# Tuning a nanobody against YtxJ, mutation by mutation

A glutamate sits between two tyrosines at the end of a helix in the bacillithiol system redox-active protein YtxJ, from Flavobacteriaceae. The nanobody in this series is modelled over that glutamate, reaching a second helix, a loop and a strand as well. Nothing here has been assayed: the structures and all effects on binding are a model's predictions.

Target sequence: MGVFGNMFKKSSGQKKEEVKQNNINWIPLKTVDQIKAVTKRSHNKPVGIFKHSTRCAISKTVIKNFDQGFPKELNEKIDIFYIDLLNYRDVSNEVGYEYQVLHQSPQFLLINKGEAVLHASHYDITQIDLEKILK

Starting nanobody: QVQLVESGGALVQPGGSLRLSCAASGRTSSIYSMRWYRQAPGKEREWVAYIYLRTGSTLYEDSVKGRFTISRDDARNTVYLQMNSLKPEDTAVYYCAAKAMIDGEKLKYWGQGTQVTVSS

Structure prediction before any mutation:
């Protein structure tokens, strides 16, 4: 039962410190010009954008759970950017305008062919089955 | 609802220039992005250029960057594609597309297309 969820990761986790290591190859999104690169890249493979607040307990929990549940193999099928909402509010605002998605914190957007084809906020982010969506 | 009409497609020689127009009508205030696509015979439709109407920001596919320019005339609800230094590889049907937010839904509208042929 729980074996197929977290216990797959626990059975490989002989070292607790390695469980803290990121499964997602996170790419920081710090400039408005990078948003153009996201759109352009999304025509070759899907791109994720994670809006994260480093001072928000919900956001810290959600990003951790999202990363822990991410199969490392998917890094080949999706590039995932993150926005530090504390320091890069202007970038976050421009993402909302570019893809026409109302800002939430935390928030995940899936960009494909220049469109936000999926978005989720708060704890709903942890319910996204990216492996099924990206198959 | 939004309607798009492309015009300006023609036969031109390599190295020539053309200006395509895309006139929008209907609920044009709901449009947030206008885009050009093209489809060559036997190939999938590909993006060419985007313009975001809030900022005027533009984005170009690599093969056209520096040769093509997307621009707008807001008074006429028209977007243009200026195509310079045309190559045989640019031969395609060119489509205008609009992205709009209507009643909380993101909708995409297409024009009928205009043929561009680059041949000597």
């Amino acid at each position: 039962m729980g074996v197929f969820g977290n216990m797959f990761k626990k059975s490989s986790g002989q070292k607790k410190e390695e469980v803290k290591q990121n499964n997602i190859n996170w790419i920081p999104l710090k400039t408005v010009d990078q948003i153009k690169a996201v759109t352009k890249r999304s025509h070759n493979k899907p791109v994720g954008i994670f809006k994260h607040s480093t001072r928000c307990a919900i956001s810290k929990t959600v990003i951790k759970n999202f990363d822990q549940g991410f199969p490392k193999e998917l890094n080949e099928k999706i590039d995932i950017f993150y926005i530090d909402l504390l320091n890069y509010r202007d970038v976050s605002n421009e993402v909302g305008y570019e893809y026409q998605v109302l800002h939430q914190s935390p928030q995940f957007l899936l960009i494909n062919k220049g469109e936000a084809v999926l978005h989720a906020s708060h704890y709903d982010i942890t319910q996204i089955d990216l492996e099924k969506i990206l198959k | 609802q939004v309607q798009l009409v492309e015009s300006g497609g023609a036969l031109v020689q390599p190295g020539g220039s053309l200006r395509l127009s895309c006139a929008a009508s209907g609920r044009t205030s709901s449009i947030y992005s206008m885009r050009w696509y093209r489809q060559a015979p036997g190939k999938e439709r590909e993006w060419v250029a985007y313009i975001y109407l809030r900022t005027g920001s533009t984005l170009y596919e690599d093969s056209v960057k520096g040769r093509f320019t997307i621009s707008r005339d807001d008074a006429r609800n028209t977007v243009y594609l200026q195509m310079n230094s045309l190559k045989p590889e640019d031969t395609a049907v060119y489509y205008c597309a609009a992205k709009a937010m209507i009643d909380g839904e993101k909708l995409k509208y297409w024009g009928q297309g205009t043929q561009v042929t680059v041949s000597s």

The glutamate is the target's E98. Residues are numbered sequentially along each chain, without an antibody numbering scheme. Each variant is built on the reference, meaning the best design so far, and compared with it.

## Y32W+R35E

This pair of CDR1 mutations is predicted to diminish binding sharply. In the reference, the nanobody's Y32 rests against Q100 in the target's loop, and its R35 forms a salt bridge with target E115.

The variant has no reliable pose. Putting a glutamate opposite E115 plausibly turns attraction into repulsion, but the bulkier tryptophan could also contribute. The starting design remains the reference.

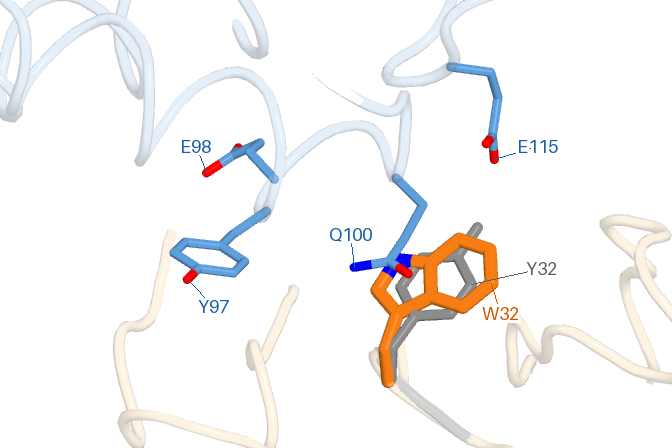
Y32W near target Y97, E98, Q100 and E115, laid onto the reference pose, with the old side chain gray, the new one orange and target residues blue. Here and below, any dashes link polar atoms that lie close in one sampled model; the text counts only contacts that most of the models share.

## Y52V

In CDR2, Y52V is predicted to diminish binding greatly. The nanobody's tyrosine lies against target E98 and hydrogen bonds to it, whereas with valine the model cannot settle on a placement. A short, branched side chain has neither the ring's broad face nor its hydroxyl, so it probably leaves E98 poorly covered.

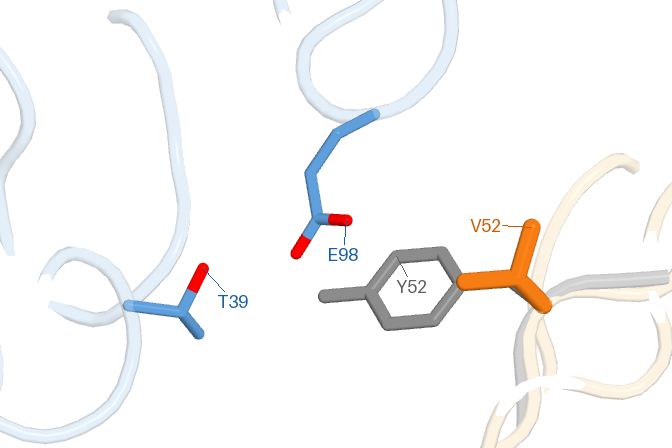
Y52V laid onto the reference pose, beside target T39 and E98.

## T58D

Predicted binding diminishes steeply with T58D, also in CDR2. The nanobody's T58 hydrogen bonds to target K36 through its backbone, which aspartate could do too, and a negative charge might even seem suited to a nearby lysine. Yet no dependable complex emerges. The contacts do not explain this result.

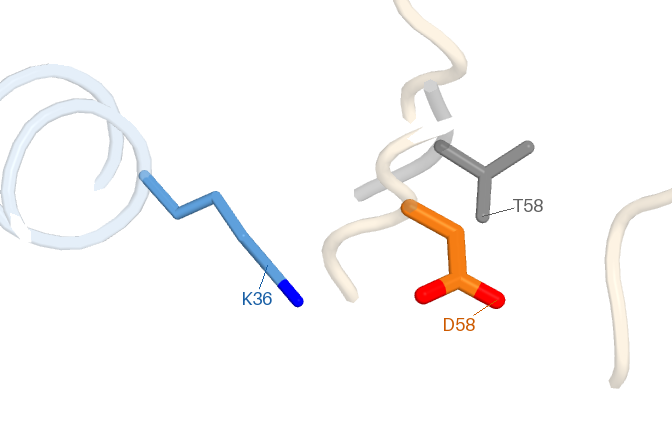
T58D beside target K36.

## Y52L

Leucine at nanobody position 52 is predicted to diminish binding by a wide margin. No trustworthy pose replaces the one in which tyrosine meets target E98. Leucine is longer than valine and still fares badly, which suggests that hydrophobicity alone is not enough here and that the reach or flatness of a ring matters.

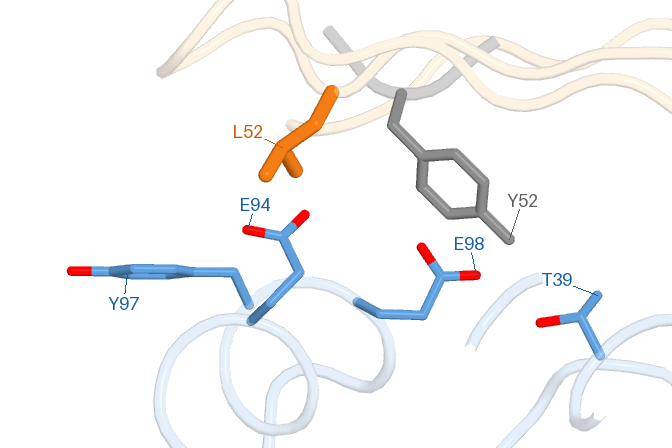
Y52L among target T39, E94, Y97 and E98.

## L53S+K99L

Together, L53S in CDR2 and K99L in CDR3 are predicted to boost binding greatly. Nanobody position 53 makes no lasting contact with the target as either leucine or serine. At position 99, the lysine's salt bridge with target E115 gives way to leucine packing against that same residue. The nanobody's R35 also loses its bridge to E115, and in this design it hydrogen bonds to the backbone of target G114.

Exposed salt bridges often yield little because both charges must shed water, so a snug nonpolar contact may be worth more. Serine might also suit the CDR2 loop better, and the two effects cannot be separated. This variant becomes the reference.

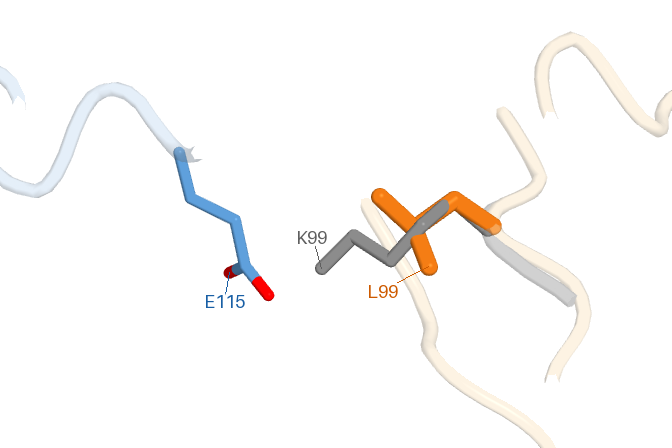
K99L next to target E115.

## R35Y+L59I

Combining R35Y in CDR1 with L59I in CDR2 is predicted to diminish binding severely. In the reference, the nanobody's R35 reaches the backbone of target G114, while its L59 lies across the target's helical K36, T39 and K40.

The variant cannot be placed with confidence. Tyrosine may be unable to reproduce arginine's flexible reach, and isoleucine, which branches closer to the backbone than leucine, may fit the helix less well. Neither mutation is kept.

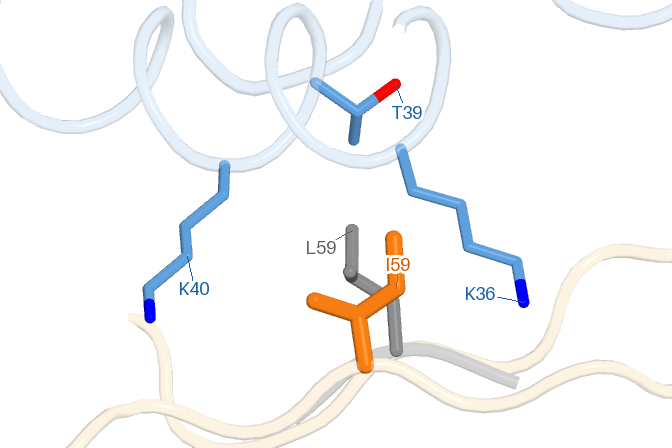
L59I with target K36, T39 and K40.

## Y50T

The CDR2 mutation Y50T is predicted to diminish binding heavily. The nanobody's Y50 presses against target T39 and hydrogen bonds to H43, a turn further along the same helix. Threonine also carries a hydroxyl, but holds it much closer to the backbone. It probably cannot span the gap, and the model finds no convincing pose.

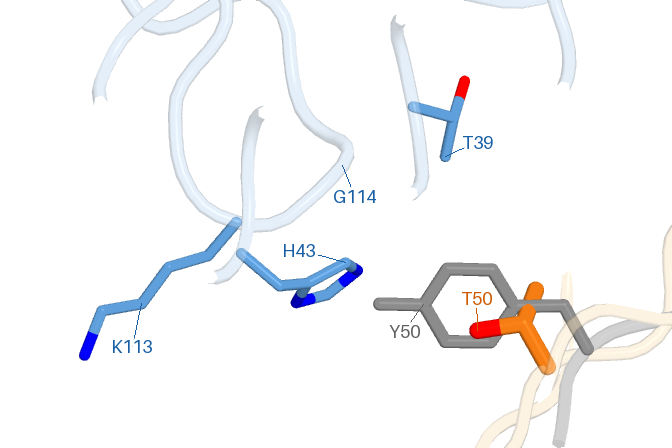
Y50T with target T39, H43, K113 and G114.

## R54K+K106T

With R54K in CDR2 and K106T in CDR3, predicted binding is greatly diminished. The nanobody's R54 forms a salt bridge with target E94 and leans on Y97. Its K106 lies along target Q100 and hydrogen bonds to the backbones of Y99 and A116.

The variant's pose is too uncertain to read. Lysine keeps arginine's charge but lacks the flat guanidinium group that sits well on aromatic rings, and threonine is much shorter than lysine. Either loss could be responsible.

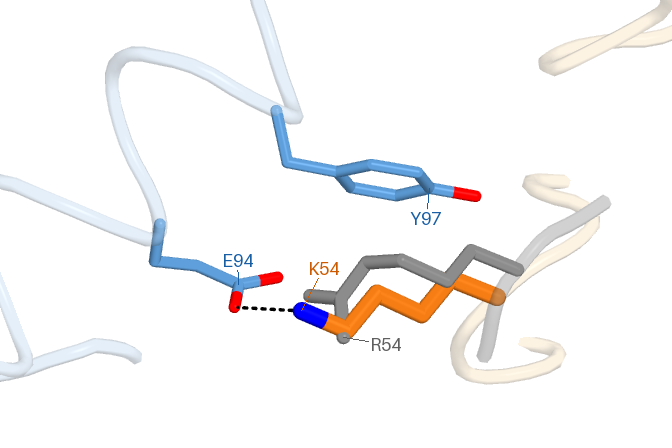
R54K beside target E94 and Y97.

## S57Y

S57Y, in CDR2, is predicted to diminish binding. The serine only grazes target K36, whereas the tyrosine packs against K36 and E98 and hydrogen bonds to E98. Meanwhile, the nanobody's Y52 loses its own hydrogen bond to that glutamate. The new ring seems to compete with its neighbor, so the added contacts come at a price. Serine stays.

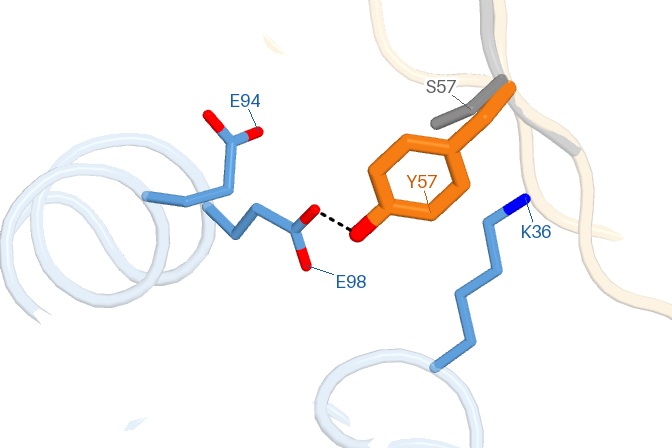
S57Y near target K36, E94 and E98.

## Y52F+S57I

These two CDR2 mutations are predicted to diminish binding. The nanobody's F52 touches target I35, K36, T39 and E98, but without a hydroxyl it gives up tyrosine's hydrogen bond to E98. Its I57 sits against target K36, which serine only brushes, and its K106 loses the bond to the backbone of target A116.

The extra packing apparently fails to repay the lost polar contacts, though the cost cannot be assigned to either mutation alone.

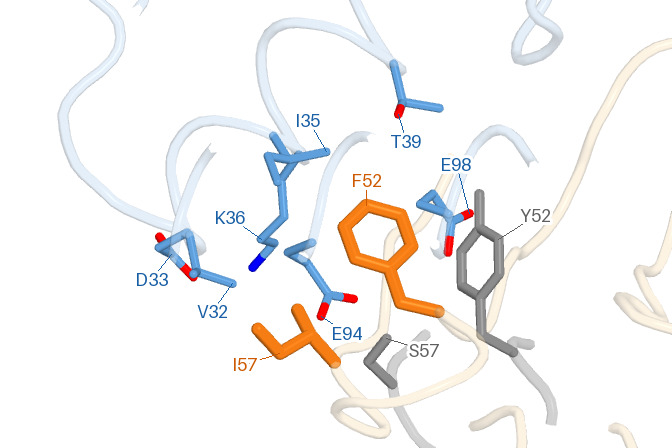
Y52F+S57I among target V32, D33, I35, K36, T39, E94 and E98.

## S57I+L99I

Isoleucines at nanobody positions 57 and 99 are predicted to diminish binding drastically. The reference has S57 just reaching target K36 and L99 resting on target E115, while the variant has no well-defined pose. Since S57I still allows a pose when paired with Y52F, the altered branching at position 99 is a reasonable suspect, but L99I is not tested alone.

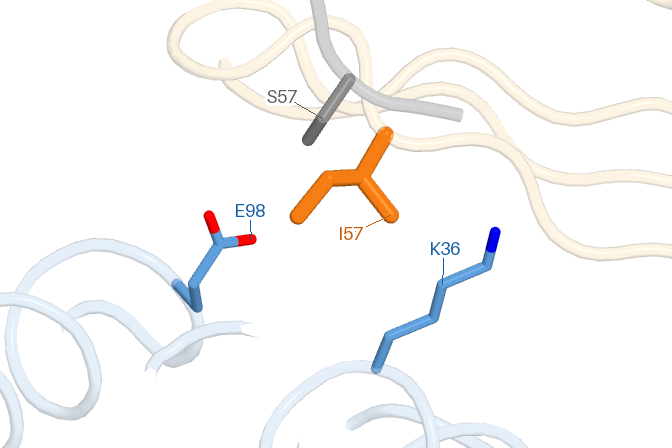
S57I beside target K36 and E98.

## Y52W+M101R

Y52W in CDR2 with M101R in CDR3 is predicted to boost binding. Where tyrosine engages target E98, tryptophan spreads across K36, T39 and E98 and hydrogen bonds to the E98 backbone. The nanobody's R101 keeps methionine's packing against target Q100 and adds a hydrogen bond to its backbone. Nearby, the nanobody's L59 loses touch with target K36.

Both new side chains combine a broad surface with a hydrogen bond donor, so either could account for the gain. Both are carried into the new reference.

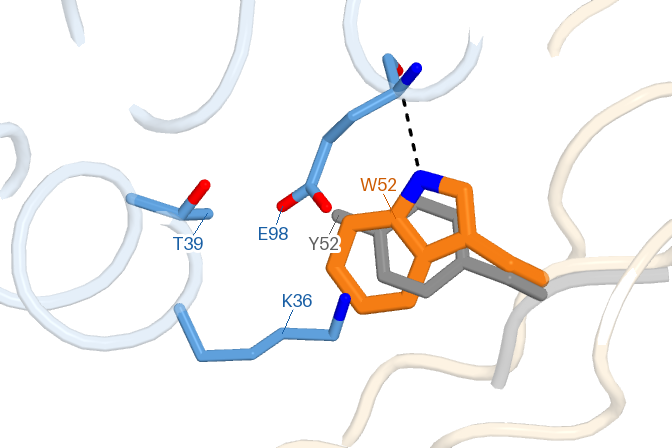
Y52W with target K36, T39 and E98.

## K106H

A boost in binding is predicted for K106H in CDR3. Like the lysine, the histidine lies against target Q100 and hydrogen bonds to the backbone of target Y99, and it also bonds to the backbone of Q100. A compact ring may present its polar atoms to this stretch of main chain with less loss of flexibility. This variant takes over as the reference.

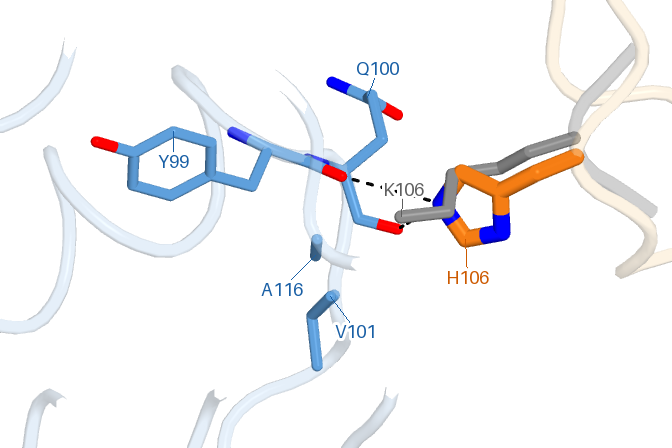
K106H near target Y99, Q100, V101 and A116.

## R35N

On its own, R35N in CDR1 is predicted to diminish binding strongly. Arginine's hydrogen bond to the backbone of target G114 disappears, the asparagine only skims target L102, and the nanobody adopts a different pose. Asparagine can donate hydrogen bonds but is probably too short to make this one, suggesting that arginine helps hold the nanobody's orientation.

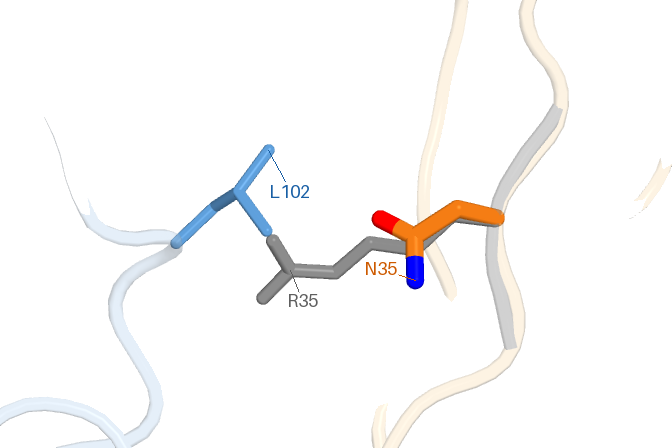
R35N near target L102, with the reference nanobody laid onto the new pose.

## W52D

Predicted binding diminishes dramatically when the nanobody's W52 becomes aspartate. The tryptophan covers target K36, T39 and E98, but the variant yields no credible placement. Aspartate removes most of that surface and the donor to the E98 backbone, and would bring a negative charge near the glutamate. Tryptophan is retained.

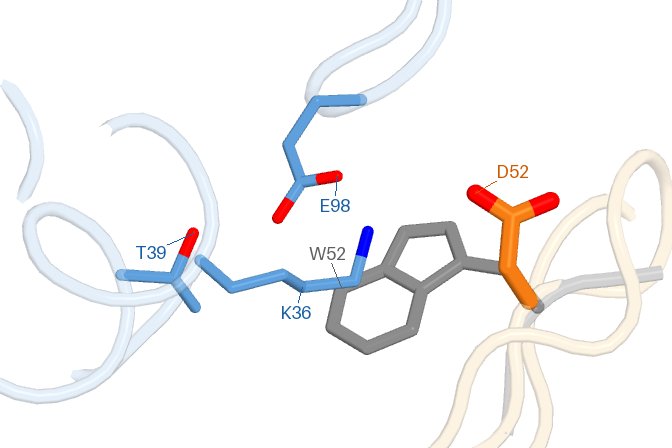
W52D laid onto the reference pose, with target K36, T39 and E98.

## Y32L+L59Y

Y32L in CDR1 plus L59Y in CDR2 is predicted to diminish binding by a large amount. In the reference, the nanobody's Y32 meets target Q100 and its L59 fits against target T39 and K40. The variant's contacts cannot be determined. Leucine may cover Q100 less well, or tyrosine may crowd the helix, and neither is kept.

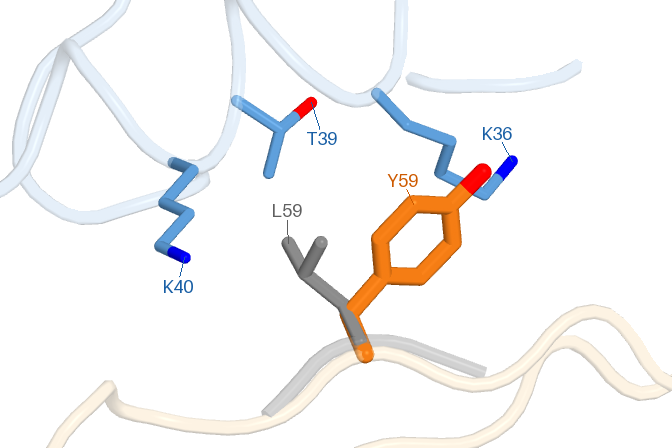
L59Y laid onto the reference pose, beside target K36, T39 and K40.

## Y52W+L53S+K99L+M101R+K106H

The best design in the series carries these five mutations. It is predicted to bind far better than the starting nanobody, and its interface is modelled with confidence.

Final nanobody: QVQLVESGGALVQPGGSLRLSCAASGRTSSIYSMRWYRQAPGKEREWVAYIWSRTGSTLYEDSVKGRFTISRDDARNTVYLQMNSLKPEDTAVYYCAALARIDGEHLKYWGQGTQVTVSS

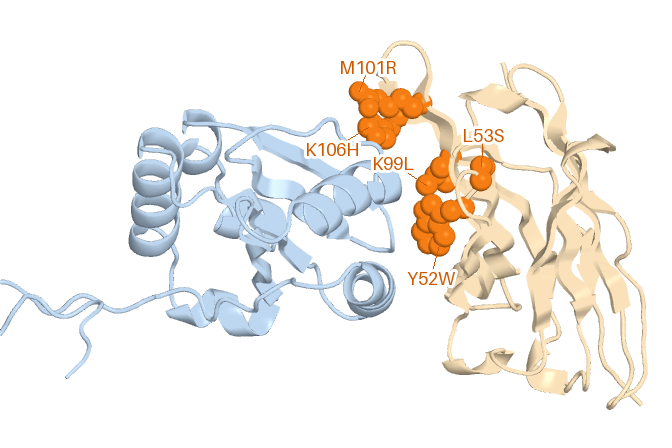
The whole final complex, with the target pale blue, the nanobody pale orange and the side chains that differ from the start as orange spheres.

## What YtxJ wants from a binder

On the target's helices, the predictions favor aromatic side chains that can also hydrogen bond: nanobody Y50 against target T39 and H43, and tryptophan or tyrosine at position 52 against target E98. Around them, the best design keeps R54 for target E94 and Y97, and L59 for target T39 and K40. Its framework adds W47, lying against target K40 and H43, and D62, which pairs with K40.

Along the target's loop and strand, the predictions favor side chains that reach the backbone: nanobody R35 to target G114, R101 to Q100, and H106 to Y99 and Q100. The nanobody's Y32 also covers Q100. Target E115 is met by packing from the nanobody's L99 and a salt bridge from its K108. The support for W52, S53, L99 and R101 over the starting residues comes only from paired mutations.

The predictions argue against nonaromatic residues at nanobody position 52, shortening Y50 or R35, aspartate at 58, and bulk at 57, where a small serine fares best. Even mild-looking swaps, such as leucine to isoleucine or arginine to lysine, appear in pairs that rank far lower, so shape and reach deserve as much attention as charge or hydrophobicity.